The target is General stress protein 26 from Alphaproteobacteria, or possibly one domain of it: MTKDHHDDTDMTPAEVQDRIWELAKKIDICMFTTWDGERQRSRPLSARVHRDQHAIYFLVDIEGHKNGEIERYPFVSLAWVDSGGHKYAVISGKAKLSNDRGKITELWSDWDKAWWEDANDPDIRLITVTPEDGELWDSPNRAVSLAKMAFAAVTGATPDMGDNAKVDL

The starting design is a 75-residue minibinder: SEFRREVRRLQREFAEWMRENEPSAEELVRALRELREAFAAQADNPSERAFMQWSLLELAVLARAYIERLEREAQ

Predicted structure:
């Protein structure tokens, strides 16, 4: 299995980075994958994407099983999927669990009242993921992709099914 | 299971209520909290608790997307 992001598209590494951050922020919910000492475990979490801080934050309950996993095995994978648009982004990075009340208060929004009374709730903890690399699968348009496949069937040409690229973050 | 069917039913009712009543962000947050409390009272095991938490997260994303769309259209 071989990847070569320079042969895949006209996209520069900077453009791939931009797309990964944009998709992560737009899609919001990611599959958050940890190692528990025996196997990978994944669960959906709402990601608070802050490119300007080179960080992705999660507000979680103190009693989550993933908290102990992250403290022992901090390398995690975050995956965003928009299957309707055939877009996928994956970010790998290092997670840190903390009780940083200043950052928790900064990240707090009124939507969080669905889960906690206010930002001072002692059960809230912060997971900070520092991205290290990312990978993008970005189909330009489903309707265009279907048209290219129909065109290829008539002409024998191989359709361009979209782009895949990997970059350091 | 009967719990999972009830959660799915309430998810559909939430979506219908949102379309029919055009609630504010504050009303949506209140409704999500009420659903969370109702589901928590009914979940009998860890699997049901995980299912309800996931279902609430999906509704929250739907509600936020609805408000964001309204805000974009107002610009």
């Amino acid at each position: 299995m071989t990847k070569d992001h320079h042969d895949d598209t006209d996209m520069t590494p900077a453009e791939v980075q931009d797309r990964i951050w944009e998709l992560a922020k737009k899609i919001d919910i990611c599959m958050f994958t940890t190692w528990d000492g025996e196997r990978q475990r994944s669960r959906p979490l709402s990601a608070r994407v802050h490119r300007d801080q080179h960080a992705i934050y999660f507000l979680v309950d103190i009693e989550g099983h993933k908290n102990g996993e992250i403290e022992r095995y901090p390398f995690v994978s975050l995956a965003w999927v928009d299957s309707g648009g055939h877009k996928y982004a994956v970010i790998s990075g290092k997670a840190k669990l903390s009780n940083d009340r200043g950052k928790i208060t900064e990240l707090w929004s009124d939507w969080d009242k669905a889960w906690w009374e206010d930002a001072n709730d002692p059960d809230i903890r912060l997971i900070t993921v520092t991205p290290e690399d990312g990978e993008l699968w970005d189909s330009p348009n489903r309707a265009v992709s279907l048209a290219k496949m129909a065109f290829a069937a008539v002409t024998g040409a191989t359709p361009d099914m979209g782009d895949n690229a990997k970059v350091d973050l | 299971s009967e719990f999972r069917r009830e959660v799915r039913r309430l998810q559909r009712e939430f979506a219908e209520w949102m379309r029919e009543n055009e609630p504010s962000a504050e009303e949506l947050v209140r409704a999500l909290r009420e659903l969370r409390e109702a589901f928590a009272a009914q979940a009998d095991n860890p699997s049901e608790r995980a299912f309800m938490q996931w279902s609430l997260l999906e509704l929250a994303v739907l509600a936020r997307a609805y408000i964001e769309r309204l805000e974009r259209e107002a610009q």

All structures and binding effects here are computed rather than measured, and they may be mistaken.

## Positions 32 and 36

Can you tell me whether L32A with R36I improves predicted binding over the starting design? No, it declines sharply. In the binder's second helix, L32 rests against target W111, while R36 lies on target W115 and hydrogen-bonds to the backbone of A114. Alanine shortens the first contact, and isoleucine's side chain cannot donate a hydrogen bond. The candidate has no reliable pose, and either replacement could be responsible.

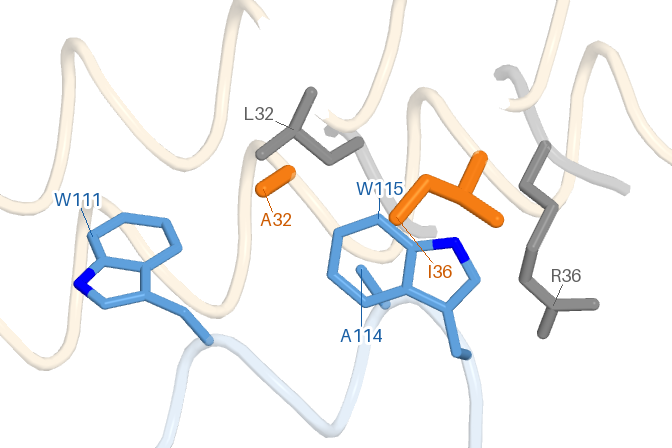
L32A and R36I near target W111, A114 and W115, with old side chains gray, new ones orange and target residues blue. In every panel, a dashed line is a polar contact in that particular model; some don't hold up in repeat predictions, and the text doesn't count them.

## Positions 25 and 29

What do A25Y and V29E together do to predicted affinity? They lower it greatly. Both binder positions, in helix 2, originally touch target W111, and V29 also meets target K113. Tyrosine may crowd the tryptophan, and glutamate may bring charge to a nonpolar contact, but with no dependable pose these remain guesses.

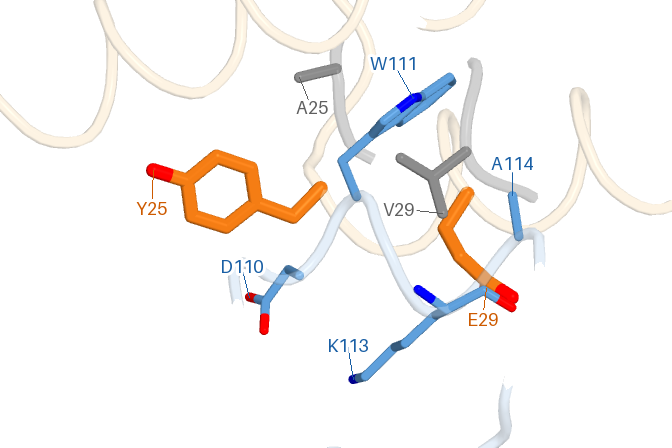
A25Y and V29E with target D110, W111, K113 and A114.

## Positions 57 and 63

Is L57F with A63R a predicted improvement or a regression? A large regression. In the binder's third helix, L57 nestles against I29 and L45 on the target's strands, and A63 adjoins target W111. Both replacements add bulk, which may not fit, though the candidate settles into no clear position that would show it.

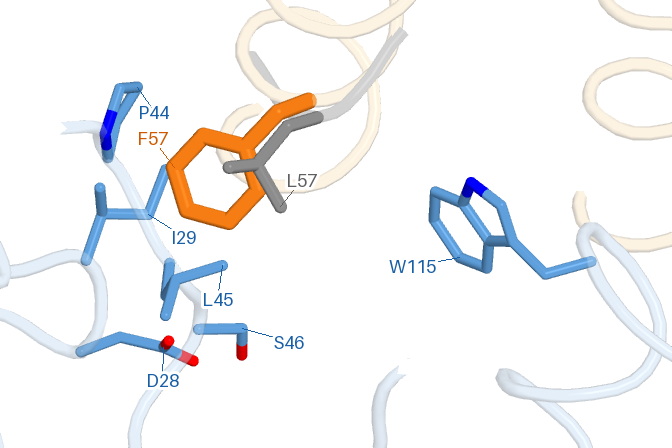
L57F, with the variant laid onto the earlier design's pose, near target I29, P44, L45 and W115.

## Positions 57 and 64

Does L57S with R64K compromise predicted binding? Yes, severely, and the pose becomes uncertain. Serine gives up the binder leucine's greasy surface against target I29 and L45. Lysine keeps the charge of R64, which forms a salt bridge with target D28 and leans on W111, but lacks its flat guanidinium group. Either change could matter.

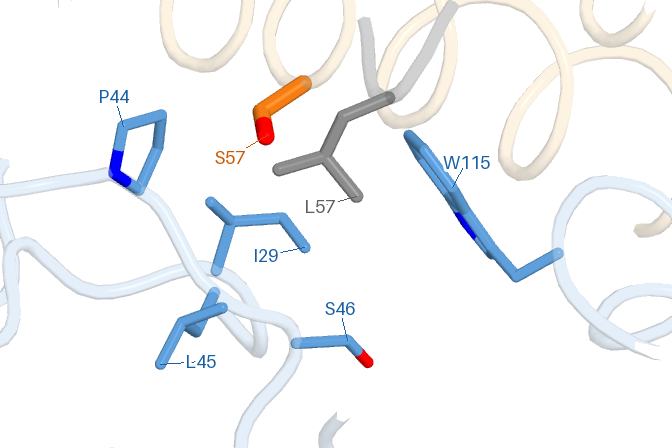
L57S beside target I29, P44, L45 and W115.

## Positions 15 and 61

Is the candidate with A15L and V61K predicted to bind more strongly? Yes, it appears to, and it becomes the best design so far. Binder position 15, in helix 1, makes no lasting target contact before or after. In helix 3, V61 touches target I29; lysine keeps that contact and adds a hydrogen bond to the backbone of target I27. That bond is a plausible explanation, although the pairing leaves the credit unsettled.

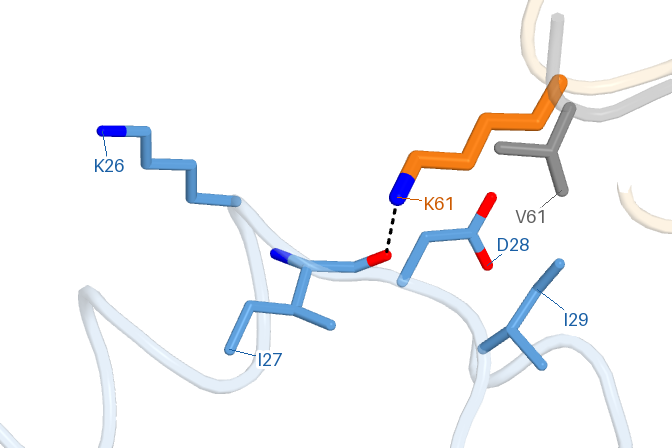
V61K with target K26, I27, D28 and I29.

## Position 54

Would you expect W54L to bind less well than the best design so far? No, better binding is expected, and the replacement is carried forward. Both tryptophan and leucine at this helix 3 position sit against target P44. The smaller side chain may fit the proline more comfortably, but the contacts alone do not explain the gain.

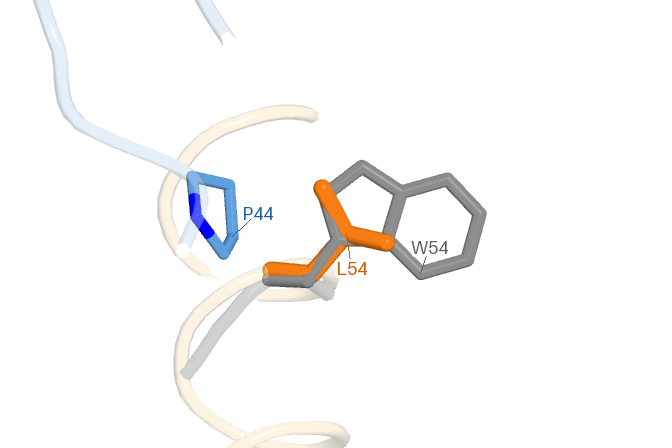
W54L next to target P44.

## Positions 25 and 63

Does predicted binding improve with A25G and A63V? No, it falls steeply, leaving no trustworthy pose. These two binder alanines contact target W111 from different helices. Glycine removes a methyl group and tends to loosen a helix, while branched valine needs more room. The fit around the tryptophan may be tight, though neither replacement is tested alone.

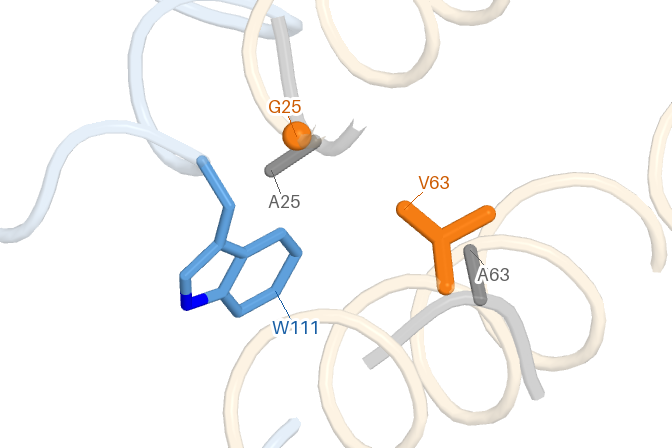
A25G and A63V around target W111.

## Position 64

Tell me, what does R64Y do to predicted affinity? It lowers it by a wide margin, and no convincing pose remains. Tyrosine offers a flat surface that might suit target W111, but it has no positive charge for target D28. This lone replacement suggests that the binder depends on arginine's salt bridge, its shape, or both.

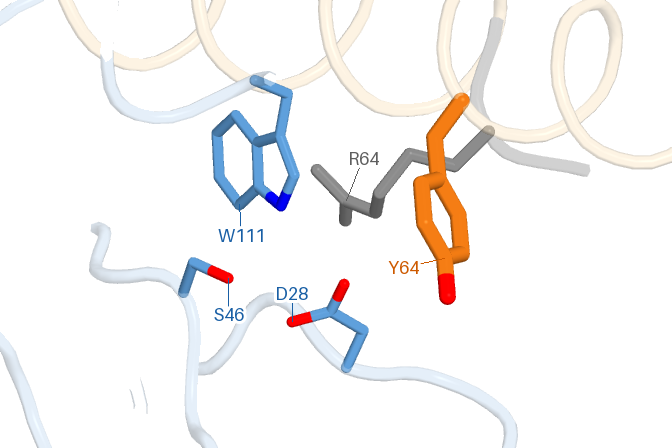
R64Y with target D28, S46 and W111.

## Position 36

In predicted binding, is R36W a step forward or back? A long step back. Tryptophan still lies against target W115, and new contacts appear, from binder V29 to target A114 and from binder L56 to target W115. However, the hydrogen bond to the A114 backbone disappears. Extra packing seems unable to make up for arginine's polar reach.

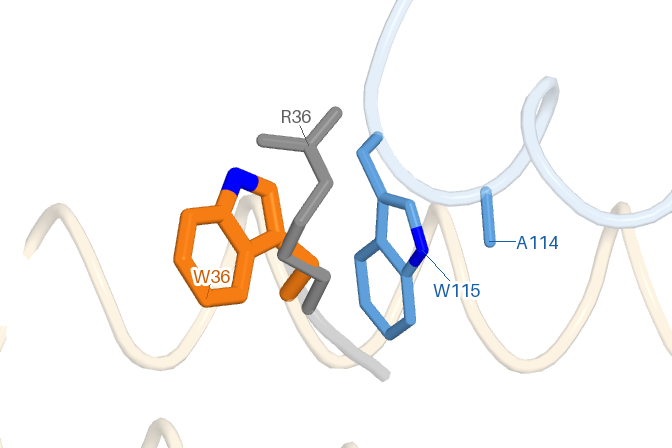
R36W beside target A114 and W115.

## Position 61

Does K61F weaken predicted binding relative to the best design so far? Yes, it does. Binder K61 at this stage touches target D28 and I29 and hydrogen-bonds to the I27 backbone. Phenylalanine touches all three residues but cannot make the bond. This supports the idea that lysine's charged, hydrogen-bonding tip is useful here.

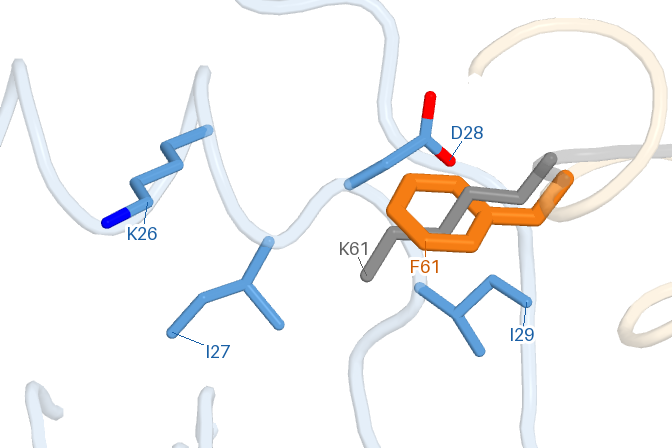
K61F with target K26, I27, D28 and I29.

## Positions 63 and 64

Is the candidate with A63M and R64M predicted to hold the target more tightly? No, it is predicted to bind far more weakly and has no well-defined pose. Methionine enlarges binder position 63 beside target W111 and removes the charge that position 64 offers target D28. The result agrees with the earlier changes at both positions without separating their effects.

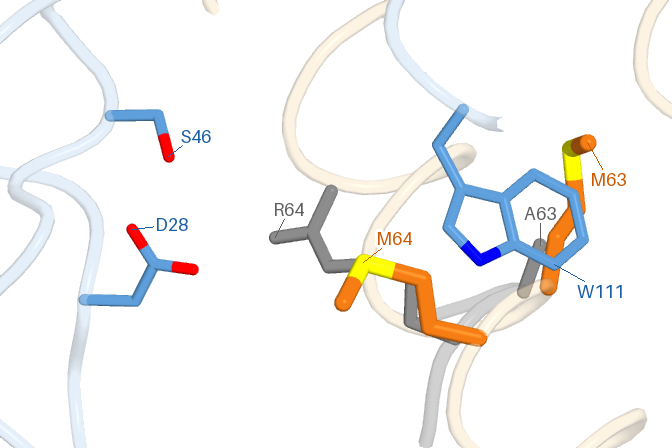
A63M and R64M near target D28, S46 and W111.

## Position 17

Would you expect W17F to bind less well than the best design so far? No, comparable binding is predicted. Neither aromatic side chain at this position in the binder's first helix has a steady contact with the target, so the interface probably notices little. The best design so far keeps W17.

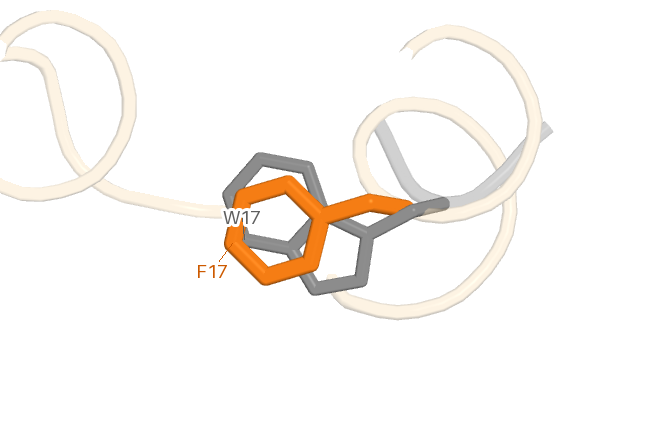
W17F, with no target residue close enough to be drawn.

## Position 64 again

Can you say whether R64H improves predicted binding? No, it declines heavily. Histidine stays against target W111, but the salt bridge to target D28 is gone, and binder A25 also loses touch with W111. Shorter and mostly uncharged, histidine suggests that touching the tryptophan is not enough at this position.

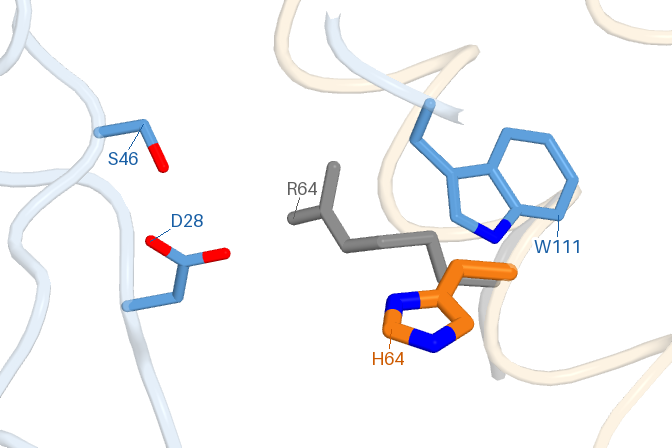
R64H with target D28, S46 and W111.

## Position 50

What does A50N do to predicted affinity? It raises it, and this candidate becomes the best design so far. The binder's alanine in helix 3 has no persistent target contact, whereas asparagine reaches R43 and P44 on a target strand. No hydrogen bond is evident, so the benefit probably comes from a longer side chain extending the contact surface.

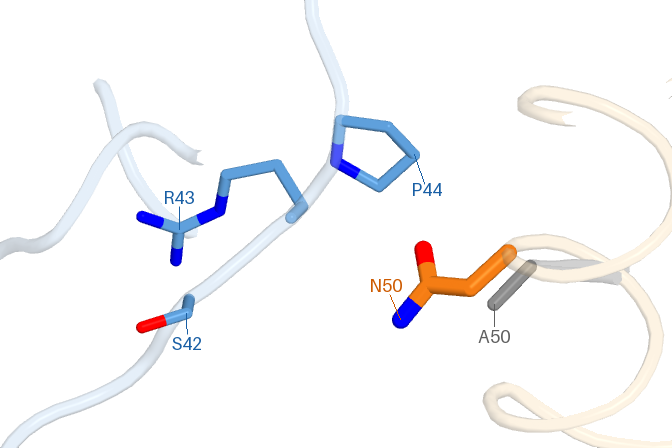
A50N beside target S42, R43 and P44.

## Positions 29 and 36

Is V29A with R36K an improvement or a regression in modelled binding? A major regression. Where binder V29 presses on target W111 and K113, alanine only grazes those residues and their neighbours. K36 keeps the contact with target W115 but loses the bond to A114. Binder L32 also leaves W111, and binder R33 loses its bond to the K113 backbone. Helix 2 seems to loosen its grip, through either replacement or both.

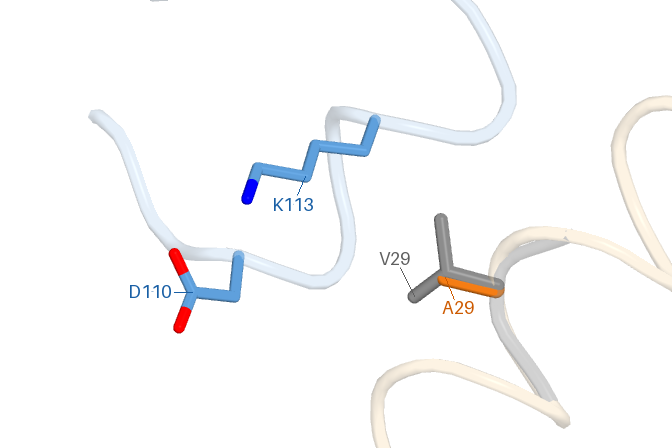
V29A, with the old binder laid onto the new pose, near target D110 and K113.

## Position 36 again

Does R36S compromise predicted binding? Yes, though less than tryptophan does. Serine still touches target W115 but makes no bond to the A114 backbone. Elsewhere, binder L32 gains contact with target A114, binder Q53 hydrogen-bonds to the target's P44 backbone, and binder L56 meets W115 as L57 leaves it. These shifts apparently fail to repay the loss of arginine.

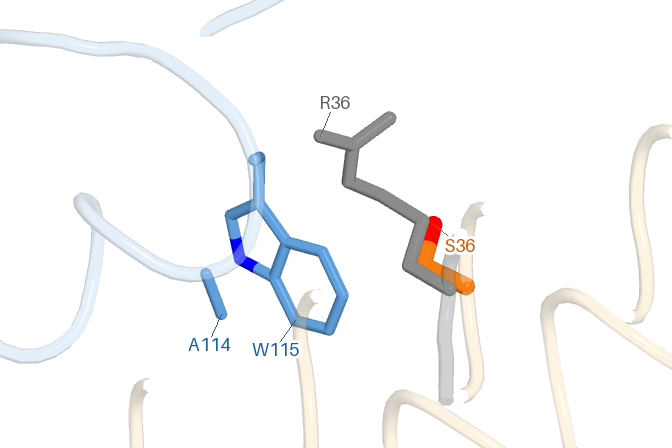
R36S beside target A114 and W115.

## Position 33

Is R33K predicted to bind more strongly? No, it appears comparable, so R33 stays. In helix 2, lysine preserves the contact with target A114 and the salt bridge with target E117, losing only the hydrogen bond to the target's K113 backbone. That bond seems dispensable when the other interactions remain.

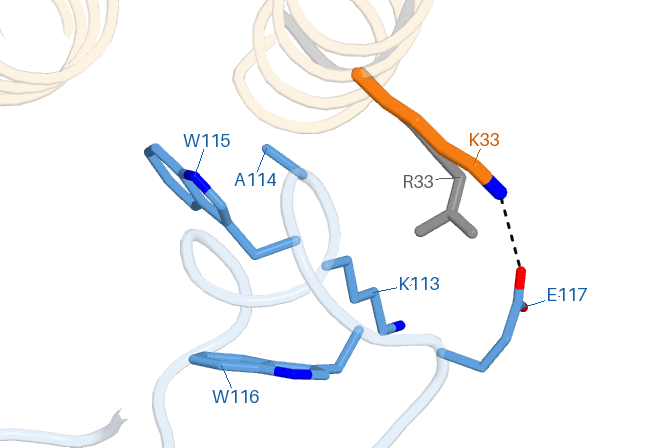
R33K with target K113, A114, W115 and E117.

## What the target asks for

The best design overall carries A15L, A50N, W54L and V61K. It has a confidently modelled interface and is predicted to bind far better than the starting design.

Its sequence is: SEFRREVRRLQREFLEWMRENEPSAEELVRALRELREAFAAQADNPSERNFMQLSLLELAKLARAYIERLEREAQ

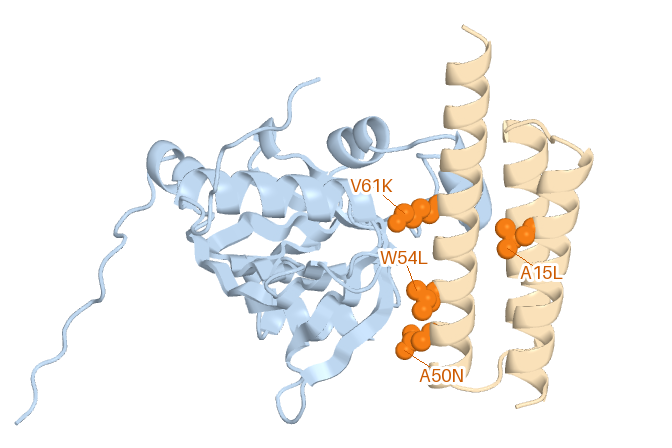
The whole final complex, with the target pale blue, the binder pale orange and the side chains that differ from the start as orange spheres.

The predictions favor a close, largely nonpolar fit around target W111, supplied by binder A25, L28, V29, L32, A63 and I67. Binder L57 lies across target I29, P44, L45 and W115, and A60 also meets W115. Every candidate that changes position 25, 29, 32, 57 or 63 fares much worse, although always with a second replacement present.

They also favor two binder arginines: R36, which bonds to the target's A114 backbone and rests on W115, and R64, which pairs with target D28 and rests on W111. No replacement tried at either matches arginine. Position 33 is more forgiving, accepting arginine or lysine opposite target E117.

The predicted gains come with changes along helix 3: asparagine at 50 against target R43 and P44, medium-sized leucine at 54 against P44, and lysine at 61 donating to the I27 backbone. The predictions argue against resizing the side chains around target W111, and against trading the polar tips of binder R36, K61 or R64 for aromatic rings.